# Shaping a nanobody against ribosomal protein L17

The target is 50S ribosomal protein L17 from the Microgenomates group, possibly just one domain of it.

Target sequence: MRHNIYGKHLGRTKNERTSLFKSLIGSLILHGSITTTQTKAKAIKGLTDKIITQAKNKQSFSSSFLTQKKVTDKLFNEVVPSLEKRKSGFTSIVKMGPRKGDNSMMVKMKLLMEEKKAKSKKKI

Starting nanobody: DVQLQASGGGSVQAGGSLRLSCVASQNISSKYNMGWYRQVPGSQRERVALIGRRVISYAGSVEGRFTISRDNAKNSIYLQMNNLKPEDSAVYYCRARSYNMYWGQGTQVTVSS

A model of the two together, with the target as the first chain:
């Protein structure tokens, strides 16, 4: 029953929370930013840092939150090279204000990517 | 799994140039973040340059002197090394990264004073 204990953290079961995190982390990696609640952004911040650190440094990469090839391709081909010089703190979270309805604090969460121009040599 | 073959190492005097080549056994253009690493005996392998789809990154010690490039038609990456210094002497490895890191055999670069 350990999995059901985690559900109360965001009002969800473990399976629902894993699905939510896959969606949020996937969108963050694919688009470079997401708009979500502060609670959700804080919940995935540590997981995102771990995923990126592993992608930068570990011989083998494995994550239960990155199941789509499109996401992992973006992670390895664009995100990791753009974050090469950072060792931690790969995201920023900026408050946008409460949303109507439930008054949840909305935030913009962004990957702190630095981009250098790629050089392609087609004539050799 | 991908096999990588690195070549182009050798001995040069300080200020000289070398061009390393790495040929992959399969298409690298959409699957892999490619890179060059180097290692001196007794030290950990260090990152020299990475090349993704649209992004290039260099170690600070080589920026401005080394240029990584890719030829997708030949499934190859290259490292043009200019203004070589004795501290650039190492075994150079190419690497393909997806879920796993795949390593080529090393090619020795030796820069004499």

Numbering is sequential along each chain rather than following an antibody scheme. All structures and binding outcomes here are computed estimates, and none has been measured.

The nanobody starts on a patch of helices and loops. In CDR3, Tyr99 and Met101 pair backbones with target Phe61 and Gln59, while Arg97 and CDR1's Asn33 rest against target Phe76. In CDR2, Arg53 hydrogen-bonds to target Asn77, Arg54 forms a salt bridge with target Glu78, and Val55 sits on target Pro81. Framework residues Arg47 and Glu63 pair with the opposite charges of target Glu84 and Lys85.

Each mutant is built on, and compared with, the incumbent, the best design so far.

## Mutant 1

Changing Tyr32 to Glu in CDR1 greatly reduces predicted binding. The tyrosine only grazes target Asn77, yet the mutant has no reliable placement. Contacts do not explain this, though the ring may support the loop's shape.

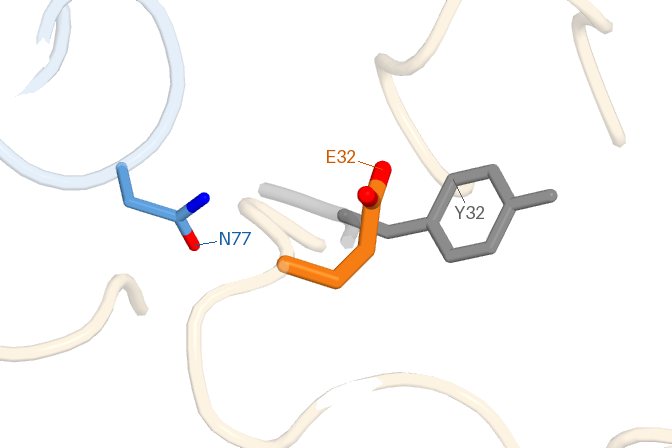
Tyr32 to Glu, overlaid on the incumbent's pose near target Asn77, with the old side chain gray, the new orange and target residues blue. Throughout, dashed lines are the polar contacts of just the one model drawn; some don't hold up in repeat predictions, and the text doesn't count them.

## Mutant 2

Tyr32 to Glu, Arg54 to Gln, Ser98 to Lys and Tyr99 to Gly give much weaker predicted binding, with no dependable pose. Glutamine cannot form the salt bridge to target Glu78, and glycine has no ring to lay on target Phe61. However, Glu32 alone was already enough for such a loss.

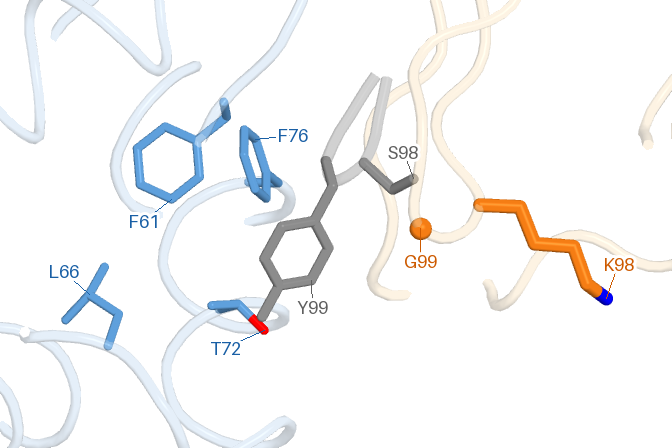
Tyr99 to Gly and Ser98 to Lys, overlaid near target Phe61 and Phe76.

## Mutant 3

Arg54 to Leu, Ser57 to Tyr, Arg97 to Thr and Tyr99 to Thr are together expected to hurt badly. No convincing complex emerges. CDR2 loses a charge and gains bulk, while the short CDR3 threonines may not reach target Phe76 and Phe61 as their predecessors did.

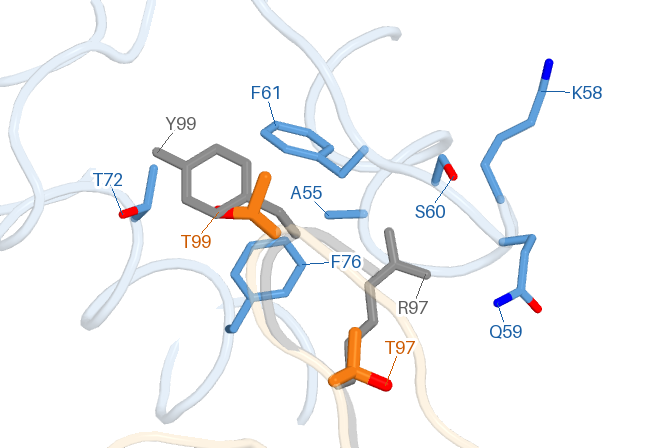
Tyr99 to Thr and Arg97 to Thr, overlaid near target Lys58, Phe61 and Phe76.

## Mutant 4

With Asn33 to Trp, Ile56 to Trp, Arg97 to Ser and Tyr99 to Val, predicted binding falls sharply and the pose becomes uncertain. Asn33 and Arg97 both packed on target Phe76 and hydrogen-bonded to target backbone. Enlarging one while shortening the other could spoil that fit.

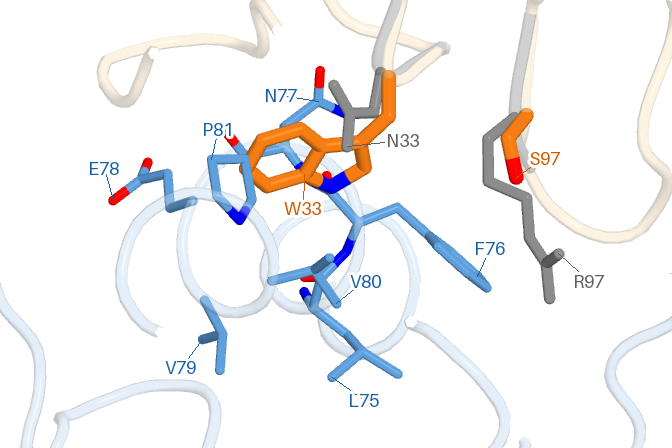
Asn33 to Trp and Arg97 to Ser, overlaid near target Phe76 and Pro81.

## Mutant 5

Combining Tyr32 to Trp, Arg53 to Ser, Tyr58 to Trp and Arg97 to Met is predicted to be very harmful. The nanobody finds no clear position. Methionine keeps much of arginine's length but cannot donate its side-chain hydrogen bond to target Lys58's backbone, one possible cause among several.

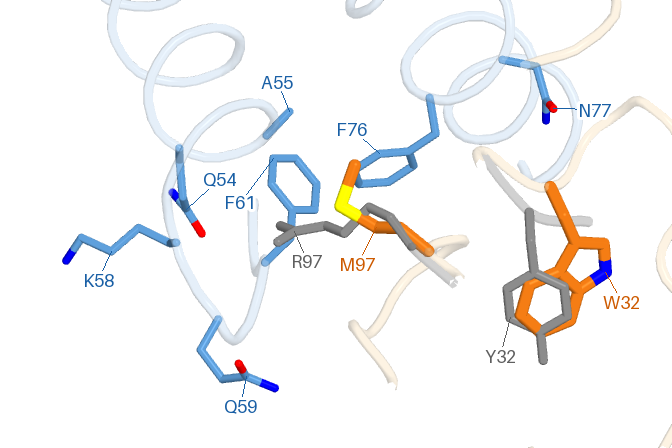
Arg97 to Met and Tyr32 to Trp, overlaid near target Lys58, Phe76 and Asn77.

## Mutant 6

Leu50 to Phe, Arg53 to Lys, Ile56 to Val and Tyr99 to Leu improve predicted binding, and all are carried into the new incumbent.

In CDR2, Phe50 packs against target Glu84, which leucine only brushed, and Val56 just reaches target Lys116. Lys53 and Leu99 give up packing but retain their backbone bonds to target Asn77 and Phe61. Such bonds use main-chain atoms, so they can survive a side-chain swap. Elsewhere, Arg47 and Arg97 gain hydrogen bonds, while Asn33 loses its bond to target Phe76. No single substitution can take the credit.

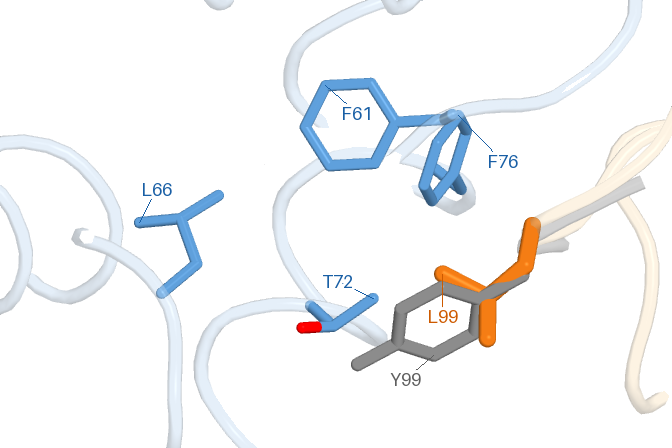
Tyr99 to Leu beside target Phe61, Thr72 and Phe76.

## Mutant 7

Lys31 to Tyr, Val55 to Leu, Arg97 to Trp and Leu99 to Glu make what is expected to be a far weaker binder, without a trustworthy pose. Arg97 was bonding to the backbone of target Gln54, Ala55, Lys58 and Gln59, a network that a rigid indole is unlikely to reproduce. Glu99 also brings charge to a hydrophobic neighbourhood.

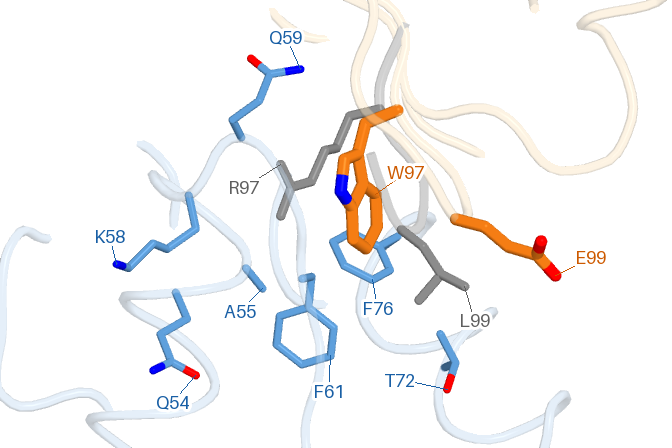
Arg97 to Trp and Leu99 to Glu, overlaid near target Lys58, Phe61 and Phe76.

## Mutant 8

After Lys53 to Arg, Val55 to Tyr, Leu99 to Tyr and Met101 to Ile, predicted binding is much weaker and the placement doubtful. The reversions at 53 and 99 were tolerated at the start. Suspicion therefore falls on a bulky ring at target Pro81, or a branched side chain where flexible methionine lay along target Asn57 to Gln59.

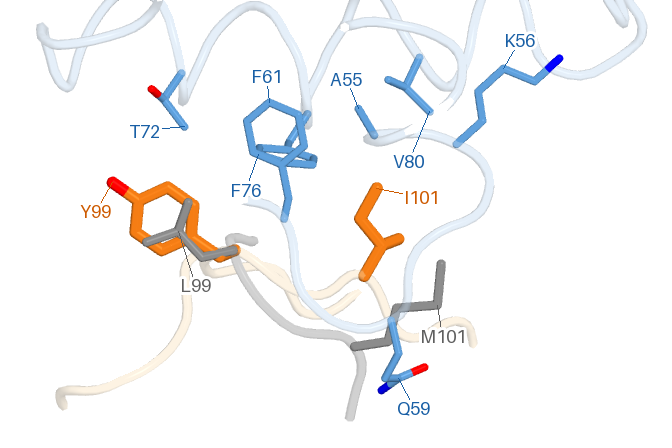
Leu99 to Tyr and Met101 to Ile near target Gln59, Phe61 and Phe76.

## Mutant 9

Leu99 to Val in CDR3 leaves predicted binding essentially unchanged, so leucine stays. Valine keeps the backbone bond to target Phe61 and adds packing on target Phe76. The pose shifts, Asn33 and Arg47 rearrange their contacts, and the gains and losses appear to cancel.

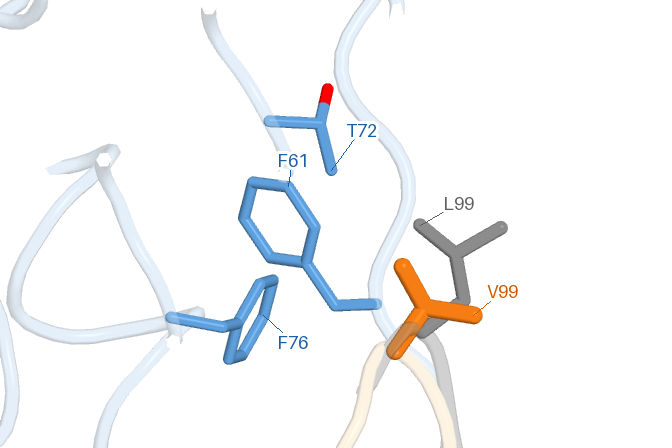
Leu99 to Val beside target Phe61, Thr72 and Phe76.

## Mutant 10

Phe50 to Asn in CDR2 makes predicted binding stronger, and this mutant becomes the incumbent. Asparagine still packs on target Glu84. Asn33 now hydrogen-bonds to that glutamate and pairs backbones with target Phe76, while Lys53 packs on target Asn77. Arg47 loses its salt bridge and hydrogen bonds.

A small polar amide plausibly suits a charged carboxylate better than a phenyl ring does, and may leave room for neighbours to settle.

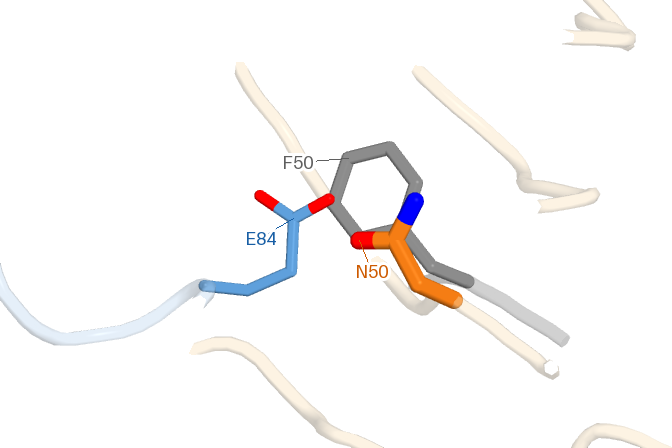
Phe50 to Asn beside target Glu84.

## Mutant 11

Leu99 to Gly reduces predicted binding. The backbone bond to target Phe61 survives, but CDR3's Arg95 loses a salt bridge with target Glu84. Since valine was tolerated here, glycine may simply leave the loop too flexible.

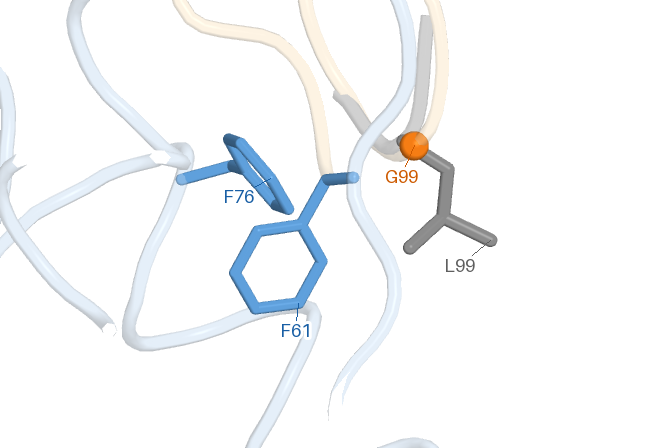
Leu99 to Gly beside target Phe61 and Phe76.

## Mutant 12

Ser30 to Arg, Lys31 to Leu, Arg54 to Leu and Arg97 to Leu are predicted to be highly harmful, leaving the pose unresolved. The leucines remove positive charges beside target Asp73 and Glu78, along with the group bonding to target Lys58's backbone. Hydrophobic side chains cannot supply those polar interactions.

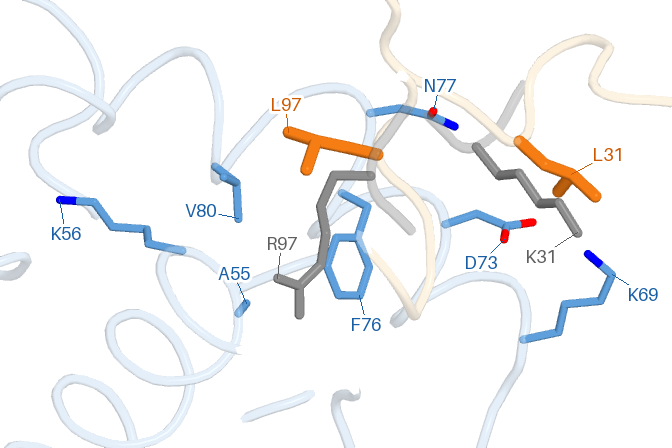
Arg97 to Leu and Lys31 to Leu near target Ala55, Asp73 and Phe76.

## Mutant 13

Tyr32 to Arg weakens predicted binding severely, and no credible placement remains. The CDR1 tyrosine makes only glancing contact with target Phe76 and Asn77. With either charge doing poorly here, a structural role for the ring seems more likely than an electrostatic mismatch.

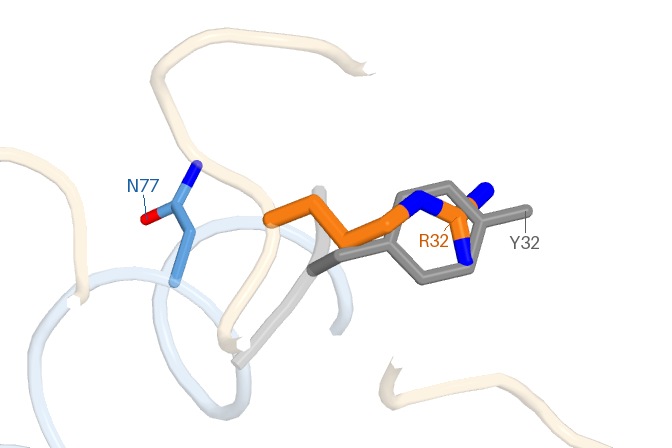
Tyr32 to Arg, overlaid near target Asn77.

## Mutant 14

The set Val55 to Leu, Ser57 to Tyr, Arg97 to Tyr and Leu99 to Met is expected to hurt considerably. Its pose is unreliable. Val55 was nestled against target Pro81, Ser82 and Lys116, so the larger CDR2 residues may crowd that surface. Arg97's contacts are also put at risk.

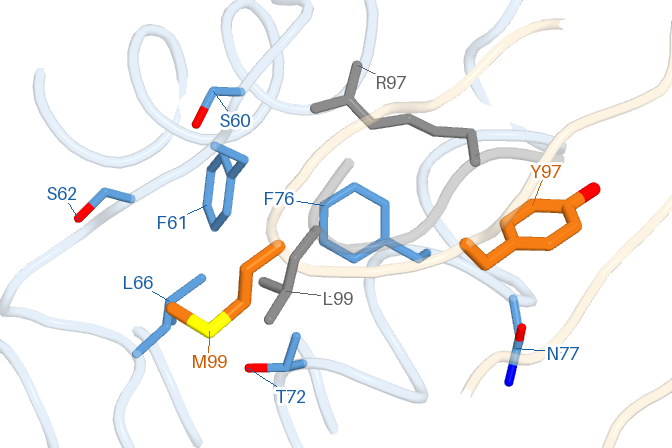
Arg97 to Tyr and Leu99 to Met near target Phe61 and Phe76.

## Mutant 15

Asn33 to Asp, Arg54 to Asn, Ser98 to Thr and Asn100 to His lower predicted binding steeply. Asp33 puts a negative charge near target Glu84, where asparagine offered a hydrogen bond, and Asn54 cannot form the salt bridge to target Glu78. Arg97 leaves target Lys58 and bonds to target Lys56 and Glu84. Thr98 and His100 keep their predecessors' contacts, so the charge changes are the likelier causes.

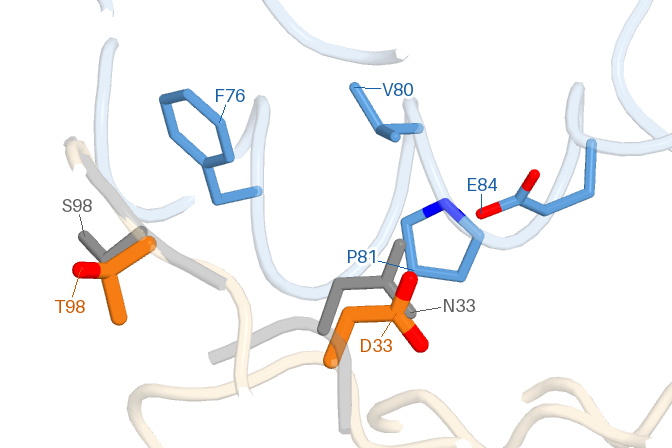
Asn33 to Asp and Ser98 to Thr near target Phe76, Pro81 and Glu84.

## Mutant 16

On its own, Ser98 to Phe in CDR3 yields a much weaker predicted binder with no settled pose. Serine only skims target Phe76. A ring might seem a natural partner, but it may not fit or may distort the loop.

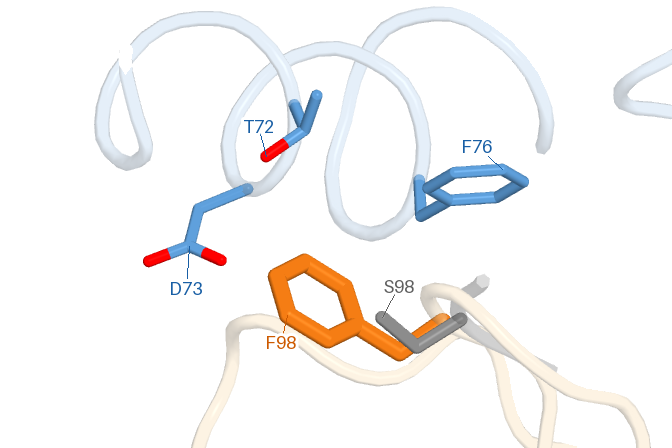
Ser98 to Phe, overlaid near target Thr72, Asp73 and Phe76.

## Mutant 17

Arg97 to Phe causes a large drop in predicted binding, and the placement becomes uncertain. This isolates the CDR3 arginine, which packs on target Ala55 and Phe76 while hydrogen-bonding to target Lys58's backbone. Its long chain and polar tip probably both matter, consistent with every other replacement tried here.

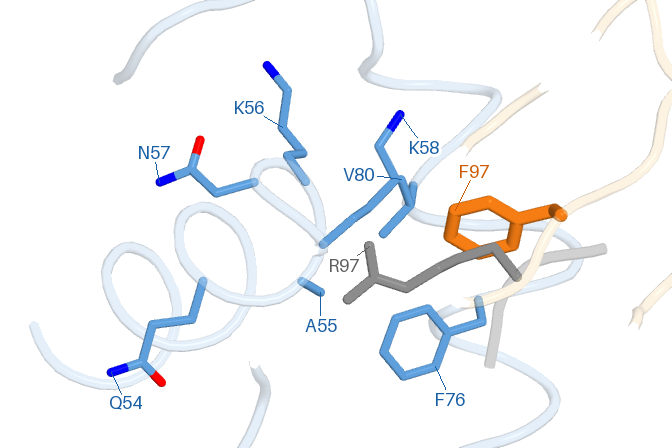
Arg97 to Phe near target Ala55, Lys58 and Phe76.

## Mutant 18

Lys53 to Arg, Val55 to Trp, Arg97 to Leu and Asn100 to His leave predicted binding far weaker, with no well-defined complex. Losing Arg97 could suffice, and tryptophan may be too large for valine's place on target Pro81.

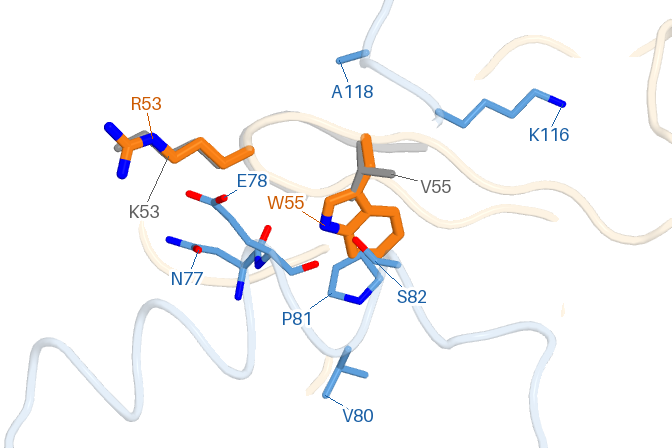
Val55 to Trp and Lys53 to Arg, overlaid near target Asn77, Pro81 and Lys116.

## Mutant 19

Arg54 to Ile in CDR2 is predicted to be harmful. The backbone bond to target Ala118 persists, but the salt bridge to target Glu78 disappears. Lys53 and Val55 also lose packing on target Asn77 and Lys116, suggesting that the charge pair helps seat the loop.

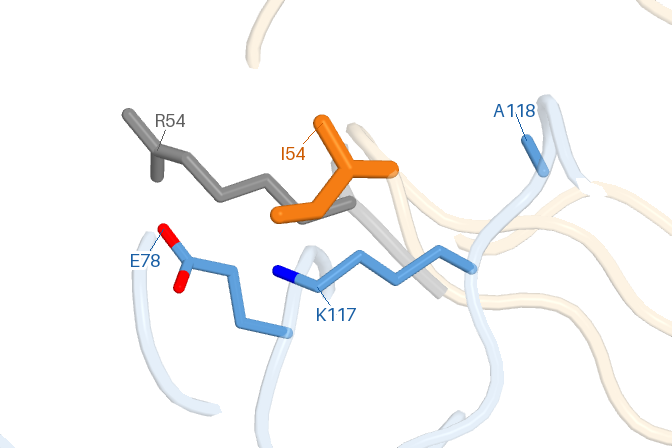
Arg54 to Ile beside target Glu78, Lys117 and Ala118.

## What this target wants

The best design is mutant 10, which differs from the start by Leu50 to Asn, Arg53 to Lys, Ile56 to Val and Tyr99 to Leu. Its predicted binding is much stronger than the starting design's, though its modelled interface is only moderately certain.

Final nanobody: DVQLQASGGGSVQAGGSLRLSCVASQNISSKYNMGWYRQVPGSQRERVANIGKRVVSYAGSVEGRFTISRDNAKNSIYLQMNNLKPEDSAVYYCRARSLNMYWGQGTQVTVSS

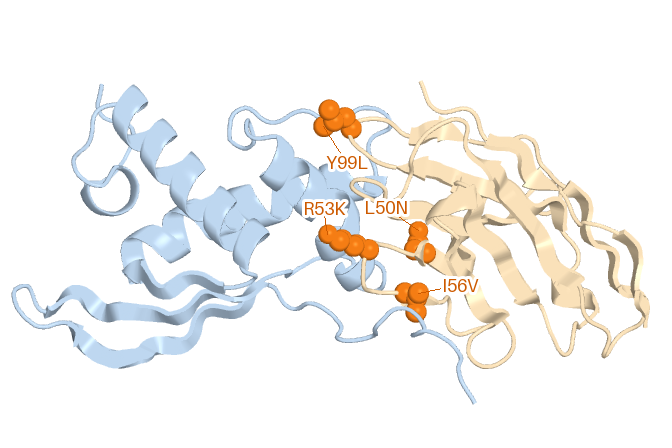
The final complex, with the target pale blue, the nanobody pale orange and its changed side chains as orange spheres.

The predictions favor keeping Arg97, which combines packing on target Phe76 with a backbone-directed hydrogen bond, and Arg54 opposite target Glu78. Around target Glu84, they favor polar or positive partners: Asn33, Asn50 and Arg95. Framework Glu63 complements target Lys85 and Lys116.

Backbone pairing carries much of the rest, with nanobody positions 53, 56, 99 and 101 meeting target Asn77, Lys116, Phe61 and Gln59. Position 99 accepts leucine or valine but does worse with glycine. Compact Val55 appears to suit target Pro81, although larger residues were only tried in combinations.

The predictions argue against charging position 32, putting a bulky ring at 98, removing either key arginine and, less directly, placing an acid beside target Glu84. Even residues with little target contact, such as Tyr32 and Ser98, can be costly to replace.